# Side-chain swaps in a minibinder for a bacterial methyltransferase

The target, bacterial methylated-DNA--protein-cysteine methyltransferase: MTIASTALACRRVSTPIGVLTLVASDVGLRAVLFESEQRSSIDIGSGMPSRTAIRTVDEAARQLEEYFAKDRQGFDLPLDLHGTDFQLAVWNSLAAVAYGETLTYREQADRLAVDGGARAVGAANGKNPVPIVLPCHRVVASDGALTGYVGGIAAKGYLLRLEEQRQPSLFDM

The starting design, an 80-residue minibinder: MVDKVYLQQLKFAIKMIENILKNMAGEIDEEIKEELEELYEEFMEFYNKGYGPGDDEKWKKFHELLLKLNDLLEEIEKRR

The predicted pose of the binder on its target:
Amino acid sequence: MTIASTALACRRVSTPIGVLTLVASDVGLRAVLFESEQRSSIDIGSGMPSRTAIRTVDEAARQLEEYFAKDRQGFDLPLDLHGTDFQLAVWNSLAAVAYGETLTYREQADRLAVDGGARAVGAANGKNPVPIVLPCHRVVASDGALTGYVGGIAAKGYLLRLEEQRQPSLFDM
Amino acid sequence: MVDKVYLQQLKFAIKMIENILKNMAGEIDEEIKEELEELYEEFMEFYNKGYGPGDDEKWKKFHELLLKLNDLLEEIEKRR
């Protein structure tokens, strides 16, 4: 008997900013969803999730736990991003924004050399399918305002404060 | 959404094991049959007690059971 089809793997993970839903395919992490999100449009498929999808979603949960415990600053996960060419360019650029640093929407737009400018980049960031893992919380308005985050202002503020509290290295002492 | 996915996958795993044990018992090793029976009992515990996917330890355990089932299904297919 053969598994008839491959479904997406899903699970929840508890975090200080709420319970997140994680979704993965055979290709990689597909979504990180806040409790306030209803993503009924994601086609889960039928049947058993594959070994790869299960391991990816569980590894994503483990890395998120380490991130919130300040034991991890970056993520090492395969991603399965679906979007327009513009969205993919914006989302992929987020990986270059380092832990504990921020970028303005204008600066992100300038790095991408895109015609849409800061507004178009902000819209794409707001549709980031894997927030935290791709760090759209590190992109802020030029005046520092914390607007336009899929998880809400409180979550964005929490993530930024978490990253400002880096542990000192032994060489700083 | 995730509660629906959990229940769908739990029921699918249970039904798949039931089908194998009922319809393929003569085609699988006794060792594999015993492992399937143990796995069936663990999935039924989730189902009967309504553990659900509410906490991290339950999710981890449920996914470990799915991985073990996937391993056994591959082994069965390899030996056919």

The site spans a target strand carrying C10, R11 and R12, a loop from I44 to S50, and a helix bearing R51, I54 and D58. It mixes exposed backbone, nonpolar patches and arginines, and the binder meets it mainly with helices 1 and 3.

All structures and binding effects here are predictions from computer models, not measurements. Each design is built on and compared with the best so far, called the template.

## D3V

Q: Does D3V gain or lose affinity for the target?

A: Neither; predicted affinity is conserved. D3, in the binder's helix 1, forms a salt bridge with target R12, whereas valine makes no lasting contact. The bridge seems to be worth little, perhaps because water competes for both charges. The template keeps D3.

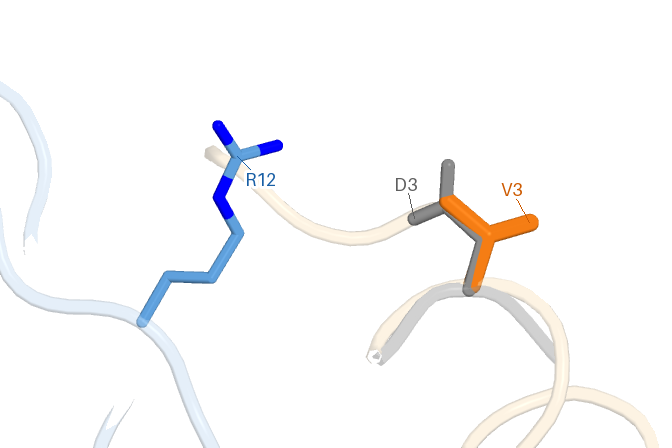
D3V beside target R12, with the old side chain gray, the new one orange and the target's residues blue. Dashes in these pictures mark polar contacts in a single prediction; the description keeps to bonds found in a majority of the models.

## Q9M, D56E and H63Y

Q: What do Q9M, D56E and H63Y do to the interaction?

A: They loosen it greatly in the prediction. In the template, binder Q9 hydrogen-bonds to the backbone of target L8, and binder D56 pairs with target R11. Binder H63, in helix 3, packs against target R11 and I54 and hydrogen-bonds to D58 and the C10 backbone.

The variant has no reliable placement, so its contacts cannot be read. Methionine lacks glutamine's amide, and tyrosine may be too large for the histidine's niche, but no single swap can be blamed. All three are dropped.

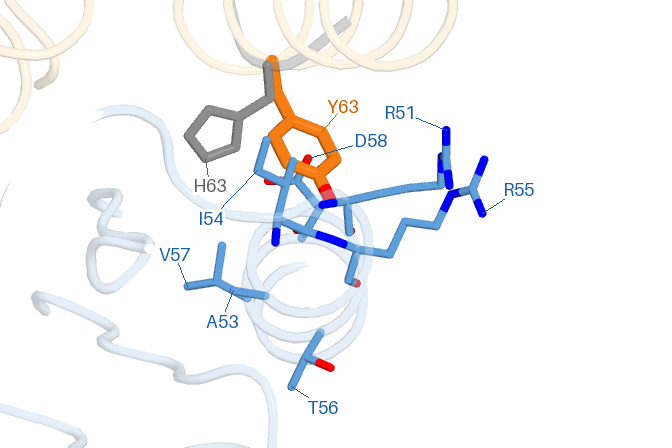
H63Y laid onto the earlier design's pose, near target R51, I54, R55 and D58.

## N70H

Q: Can I order N70H without worrying about losing binding?

A: Yes, predicted binding improves by a wide margin. N70, in the binder's helix 3, hydrogen-bonds to the backbone of target P49. Histidine keeps that bond and also packs against target M48, S50 and R51. Its flat ring probably suits this junction of loop and helix by covering more surface while still offering a polar nitrogen. This design becomes the template.

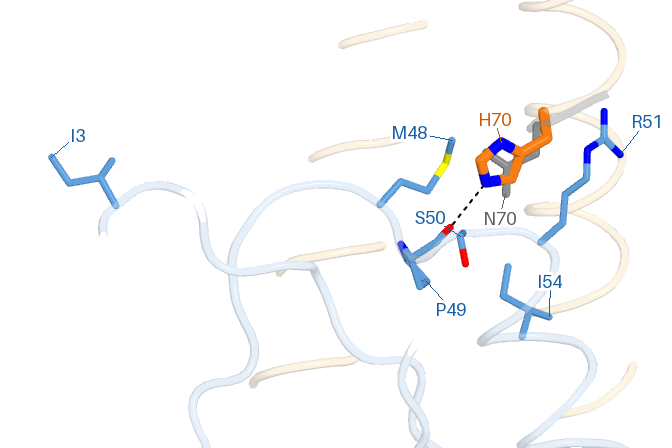
N70H among target M48, P49, S50 and R51.

## V2I and L67I

Q: Does pairing V2I with L67I raise or lower affinity?

A: Neither; computed affinity stays about level. At binder position 2, isoleucine rests on target C10, R11, R12 and T21, just as valine does. At position 67 in helix 3, it matches leucine's packing on target R51 and I54. Similar nonpolar groups appear to do the same jobs, and the template is unchanged.

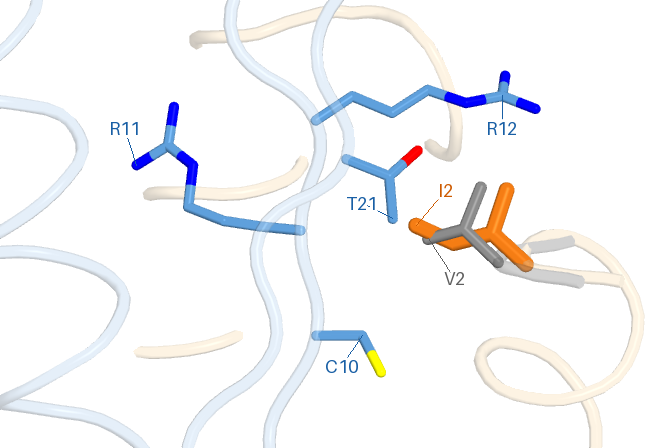
V2I against target C10, R11, R12 and T21.

## Y51M

Q: How does Y51M affect the interaction?

A: It is predicted to tighten it. Position 51 lies in a binder loop, and neither tyrosine nor methionine holds a contact with the target, so direct contacts do not explain the gain. Nearby, the backbone of binder G54 gains a hydrogen bond to target S14, which may mean the loop settles differently. Y51M joins the template.

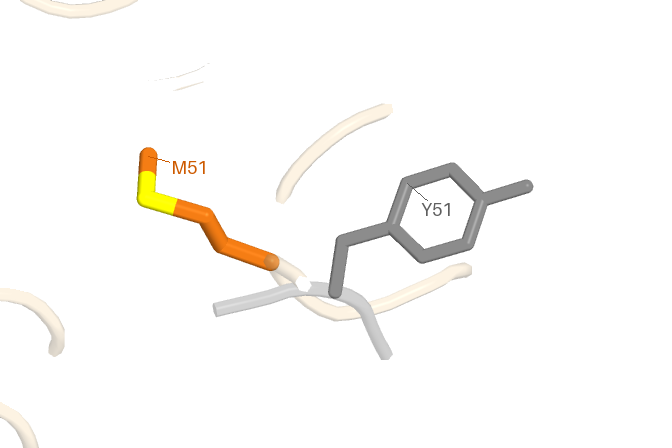
Y51M, with no target residue close enough to be drawn.

## Q9N and E74D

Q: Can I order Q9N with E74D and expect to keep binding?

A: Yes, binding is expected to improve. Each swap shortens a side chain by one carbon while preserving its contacts. Binder N9 still bonds to the target's L8 backbone and packs on P49, and binder D74, in helix 3, still pairs with target R51.

The differences lie elsewhere. Binder V5 gains packing on target L8 and A9, and binder M1 on target S40, while a few contacts disappear, including binder V2's with target R11. A shorter link at position 9 may draw helix 1 closer, though this design cannot separate the two swaps. Both enter the template.

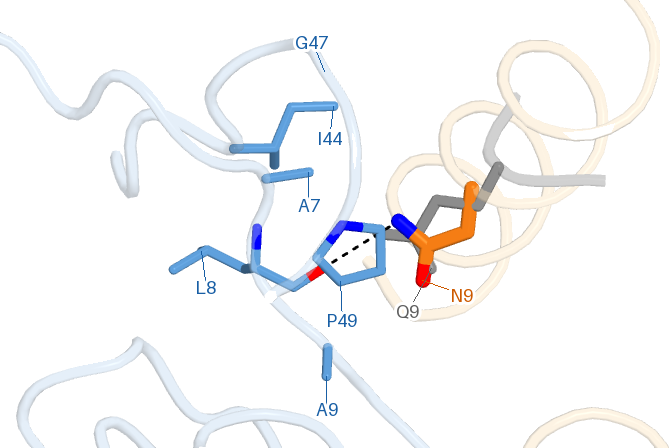
Q9N near target L8, A9, I44 and P49.

## Q8I and N9Q

Q: Does the design with Q8I and N9Q gain or lose affinity?

A: It loses predicted affinity. Binder Q8, in helix 1, packs on target I44 and S46 and hydrogen-bonds to the G47 backbone. Isoleucine cannot make that bond and only grazes target G45. Glutamine at position 9 retains asparagine's contacts, but binder V5 loses target L8 and A9. Either change could be costly, and new contacts from binder D56 and L66 apparently do not compensate. Neither swap is kept.

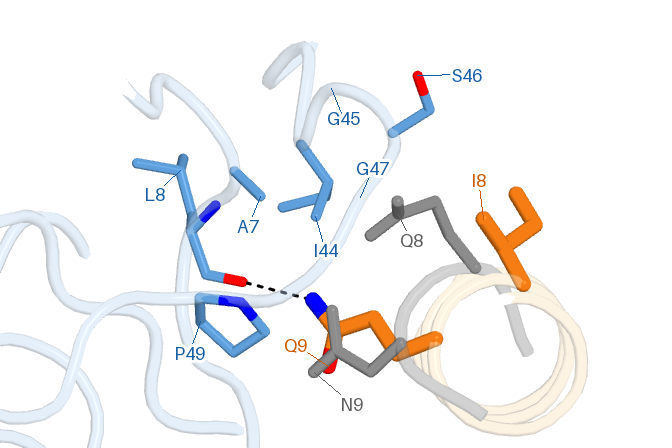
Q8I and N9Q beside target L8, I44, G45, G47 and P49.

## P53Q, D56K and K60D

Q: What happens to the interaction with P53Q, D56K and K60D?

A: It tightens in the model. In the binder's loop, P53 only brushes target R12 and V19, whereas Q53 hydrogen-bonds to R12. In helix 3, the charges trade places. Binder D56 pairs with target R11 but sits near the like-charged target E65, and binder K60 hardly reaches R11.

After the swaps, D60 supplies the salt bridge to R11. The repulsion with E65 is gone, although K56 now lies near the positive R11. Position 60 may be the better home for the acid, but credit belongs to the three swaps together. All pass into the template.

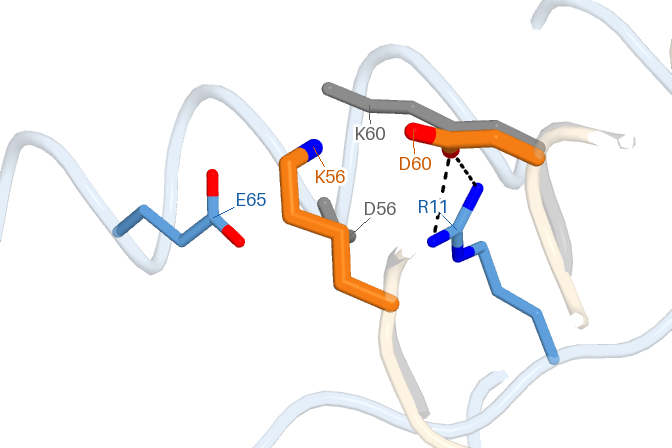
D56K and K60D near target R11 and E65.

## V2T, N9Q and E77K

Q: Can I order V2T, N9Q and E77K without risking binding?

A: No, predicted binding drops. Binder V2 packs on target C10, R12 and T21, while threonine finds no stable contact here. Position 77, in helix 3, makes no lasting contact with either charge. Q9 keeps asparagine's contacts, yet binder V5 again loses target L8 and A9. Helix 1 may be seated less well, even though binder D3 regains its bridge to target R12. The template stands.

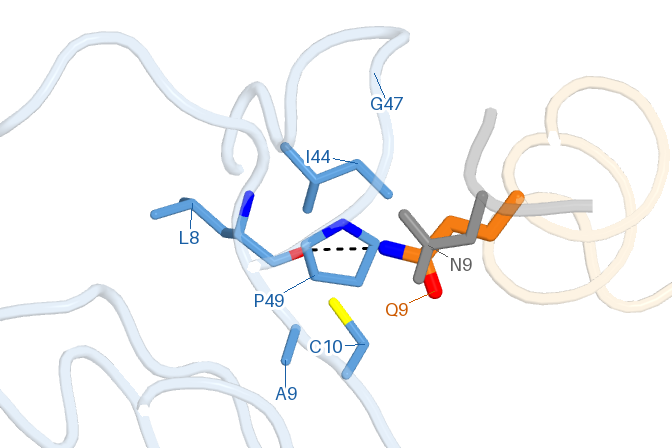
N9Q near target L8, A9, C10 and P49.

## Y6M

Q: Does Y6M gain or lose affinity relative to the template?

A: It loses affinity in the model. Both tyrosine and methionine at this helix 1 position merely skim target C10, so the cause is probably indirect. Binder N9 loses its hydrogen bond to the target's L8 backbone, and binder Q8 switches its bond from target G47 to G45. Tyrosine may help hold these neighbors in position, and it stays.

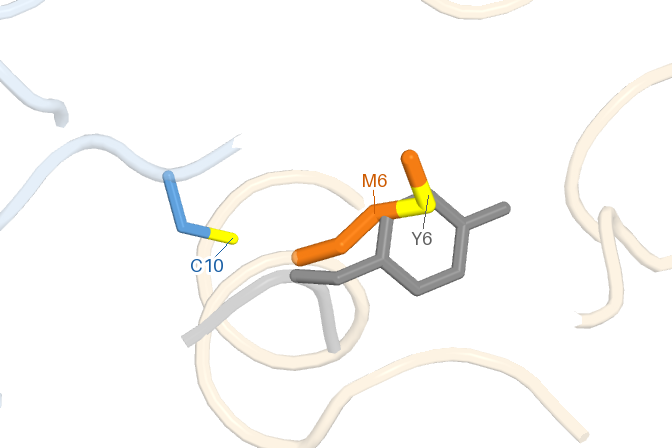
Y6M beside target C10.

## G54N

Q: What does G54N do to the interaction?

A: Nothing notable; the modelled interaction holds. Glycine in this binder loop has no persistent contact in the current template. Asparagine adds a hydrogen bond to target S14 and packs on V19. The cost of shedding water or replacing a flexible glycine may offset these contacts. The template retains G54.

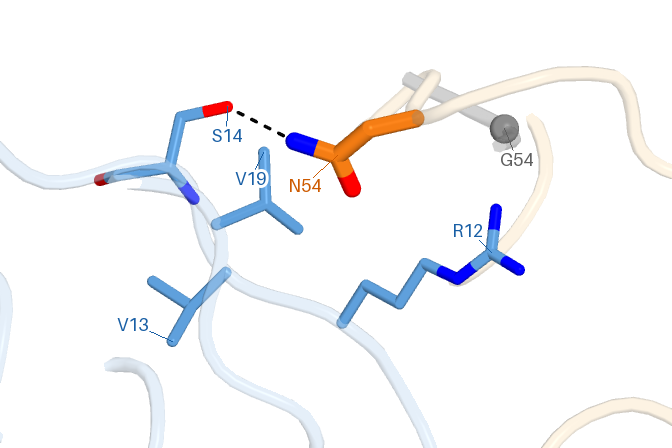
G54N near target R12, S14 and V19.

## V2T

Q: Can I order V2T alone without worrying about binding?

A: Yes, predicted binding holds steady. Threonine, close to valine in shape, gives up packing on target C10 but stays on R12 and T21, and its hydroxyl bonds to T21. The backbone of binder H70 loses a bond to target R51 at no evident cost. This suggests that V2T alone does not explain the earlier drop with N9Q and E77K. The template keeps V2.

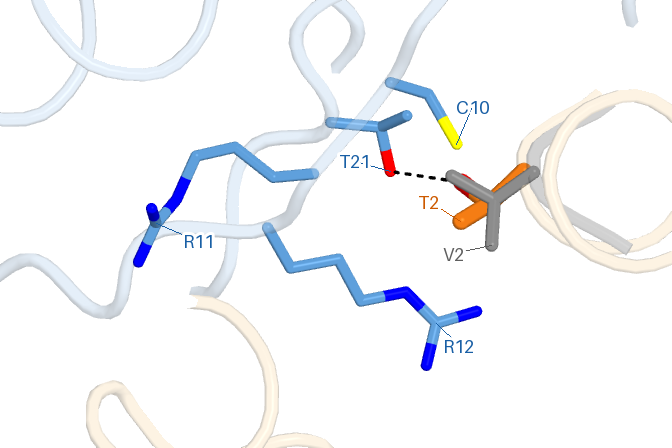
V2T against target C10, R12 and T21.

## L73V

Q: Does L73V strengthen or weaken affinity?

A: Neither; computed affinity is much the same. L73, in the binder's helix 3, has no firm contact in the template. Valine packs on the target's M1, as do binder I20 and E77. Chain ends are often mobile, which may be why touching this one brings little. The swap is not adopted.

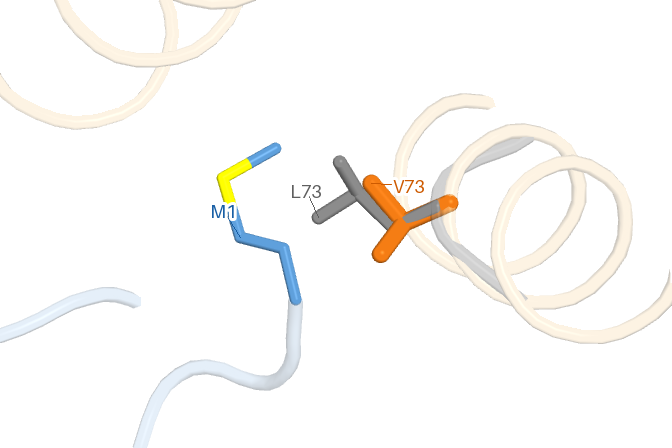
L73V beside the target's M1.

## L69M

Q: How does L69M change the interaction?

A: Hardly at all, according to the prediction. Leucine and methionine at this helix 3 position both pack on target M48, which seems to accept either nonpolar partner. Binder H70's backbone bond to target R51 again disappears without clear effect. L69 remains.

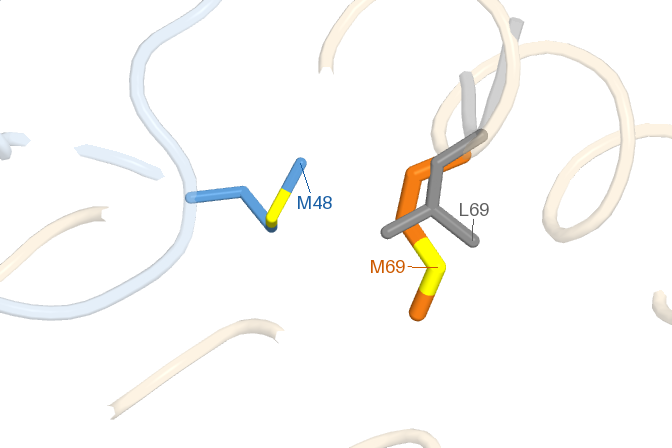
L69M against target M48.

## V2T, Q8I and N9Q

Q: Is it safe for binding to order V2T, Q8I and N9Q together?

A: No, binding is expected to fall. Binder T2 loses valine's packing, and binder I8 stays on target I44 but lacks the bond to the G47 backbone. Q9 keeps its bond to target L8 and adds packing on I44. Elsewhere, binder Q53 loses its bond to target R12.

As in both earlier N9Q designs, binder V5 parts from target L8 and A9. That pattern points to the longer side chain at position 9, though N9Q is never tested alone. None of the swaps is kept.

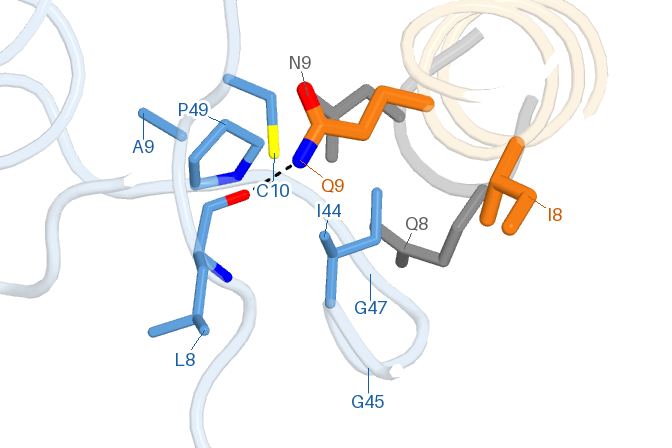
Q8I and N9Q near target L8, A9, I44, G47 and P49.

## Q53F

Q: Does Q53F gain or lose affinity?

A: Neither; predicted affinity is conserved. Binder Q53 hydrogen-bonds to target R12, while phenylalanine only lightly touches target R12 and E35. The bond appears dispensable, hinting that the earlier gain owes more to the charge exchange or to removing proline. The template keeps Q53.

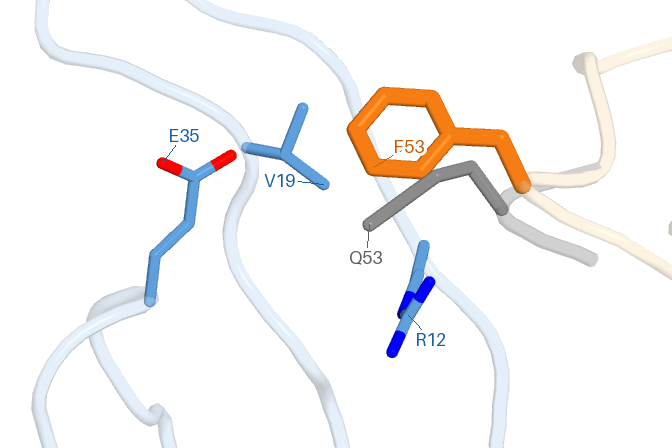
Q53F near target R12, V19 and E35.

## The final design

The best design carries Q9N, Y51M, P53Q, D56K, K60D, N70H and E74D. It is predicted to bind far better than the start, with a confidently modelled interface.

Its sequence: MVDKVYLQNLKFAIKMIENILKNMAGEIDEEIKEELEELYEEFMEFYNKGMGQGDKEKWDKFHELLLKLHDLLDEIEKRR

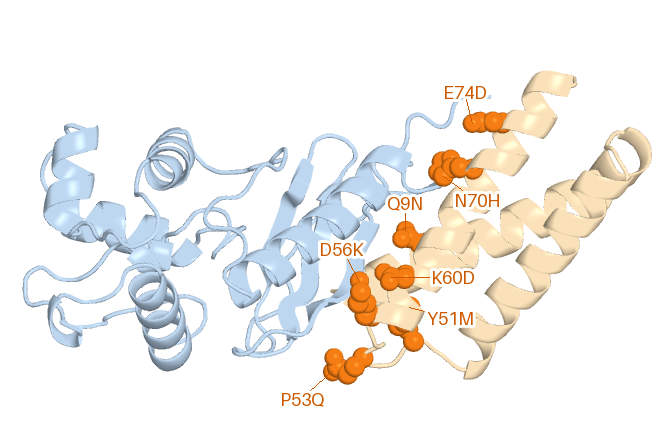
The whole final complex, with the target pale blue, the binder pale orange and the side chains that differ from the start as orange spheres.

## What this target wants

The predictions most clearly favor histidine at binder position 70, where a ring can both bond to the target's P49 backbone and cover M48 through R51. In helix 1, they favor amides facing exposed target backbone, Q8 toward G47 and the shorter N9 toward L8, with Y6 retained and V5 packed closely.

The favored designs offer acids to the target's arginines, with binder D60 facing R11 and D71 and D74 facing R51. Binder F12, W59 and H63 provide ring packing, though none is tested alone. Binder positions 2, 67 and 69 tolerate similar-sized replacements, and methionine is preferred to tyrosine at 51, apparently indirectly.

The predictions argue against Y6M, the combinations containing N9Q, and especially Q9M, D56E and H63Y together. They give little reward for extra contacts at binder positions 54 and 73, or for keeping the polar bonds from positions 3 and 53 to target R12.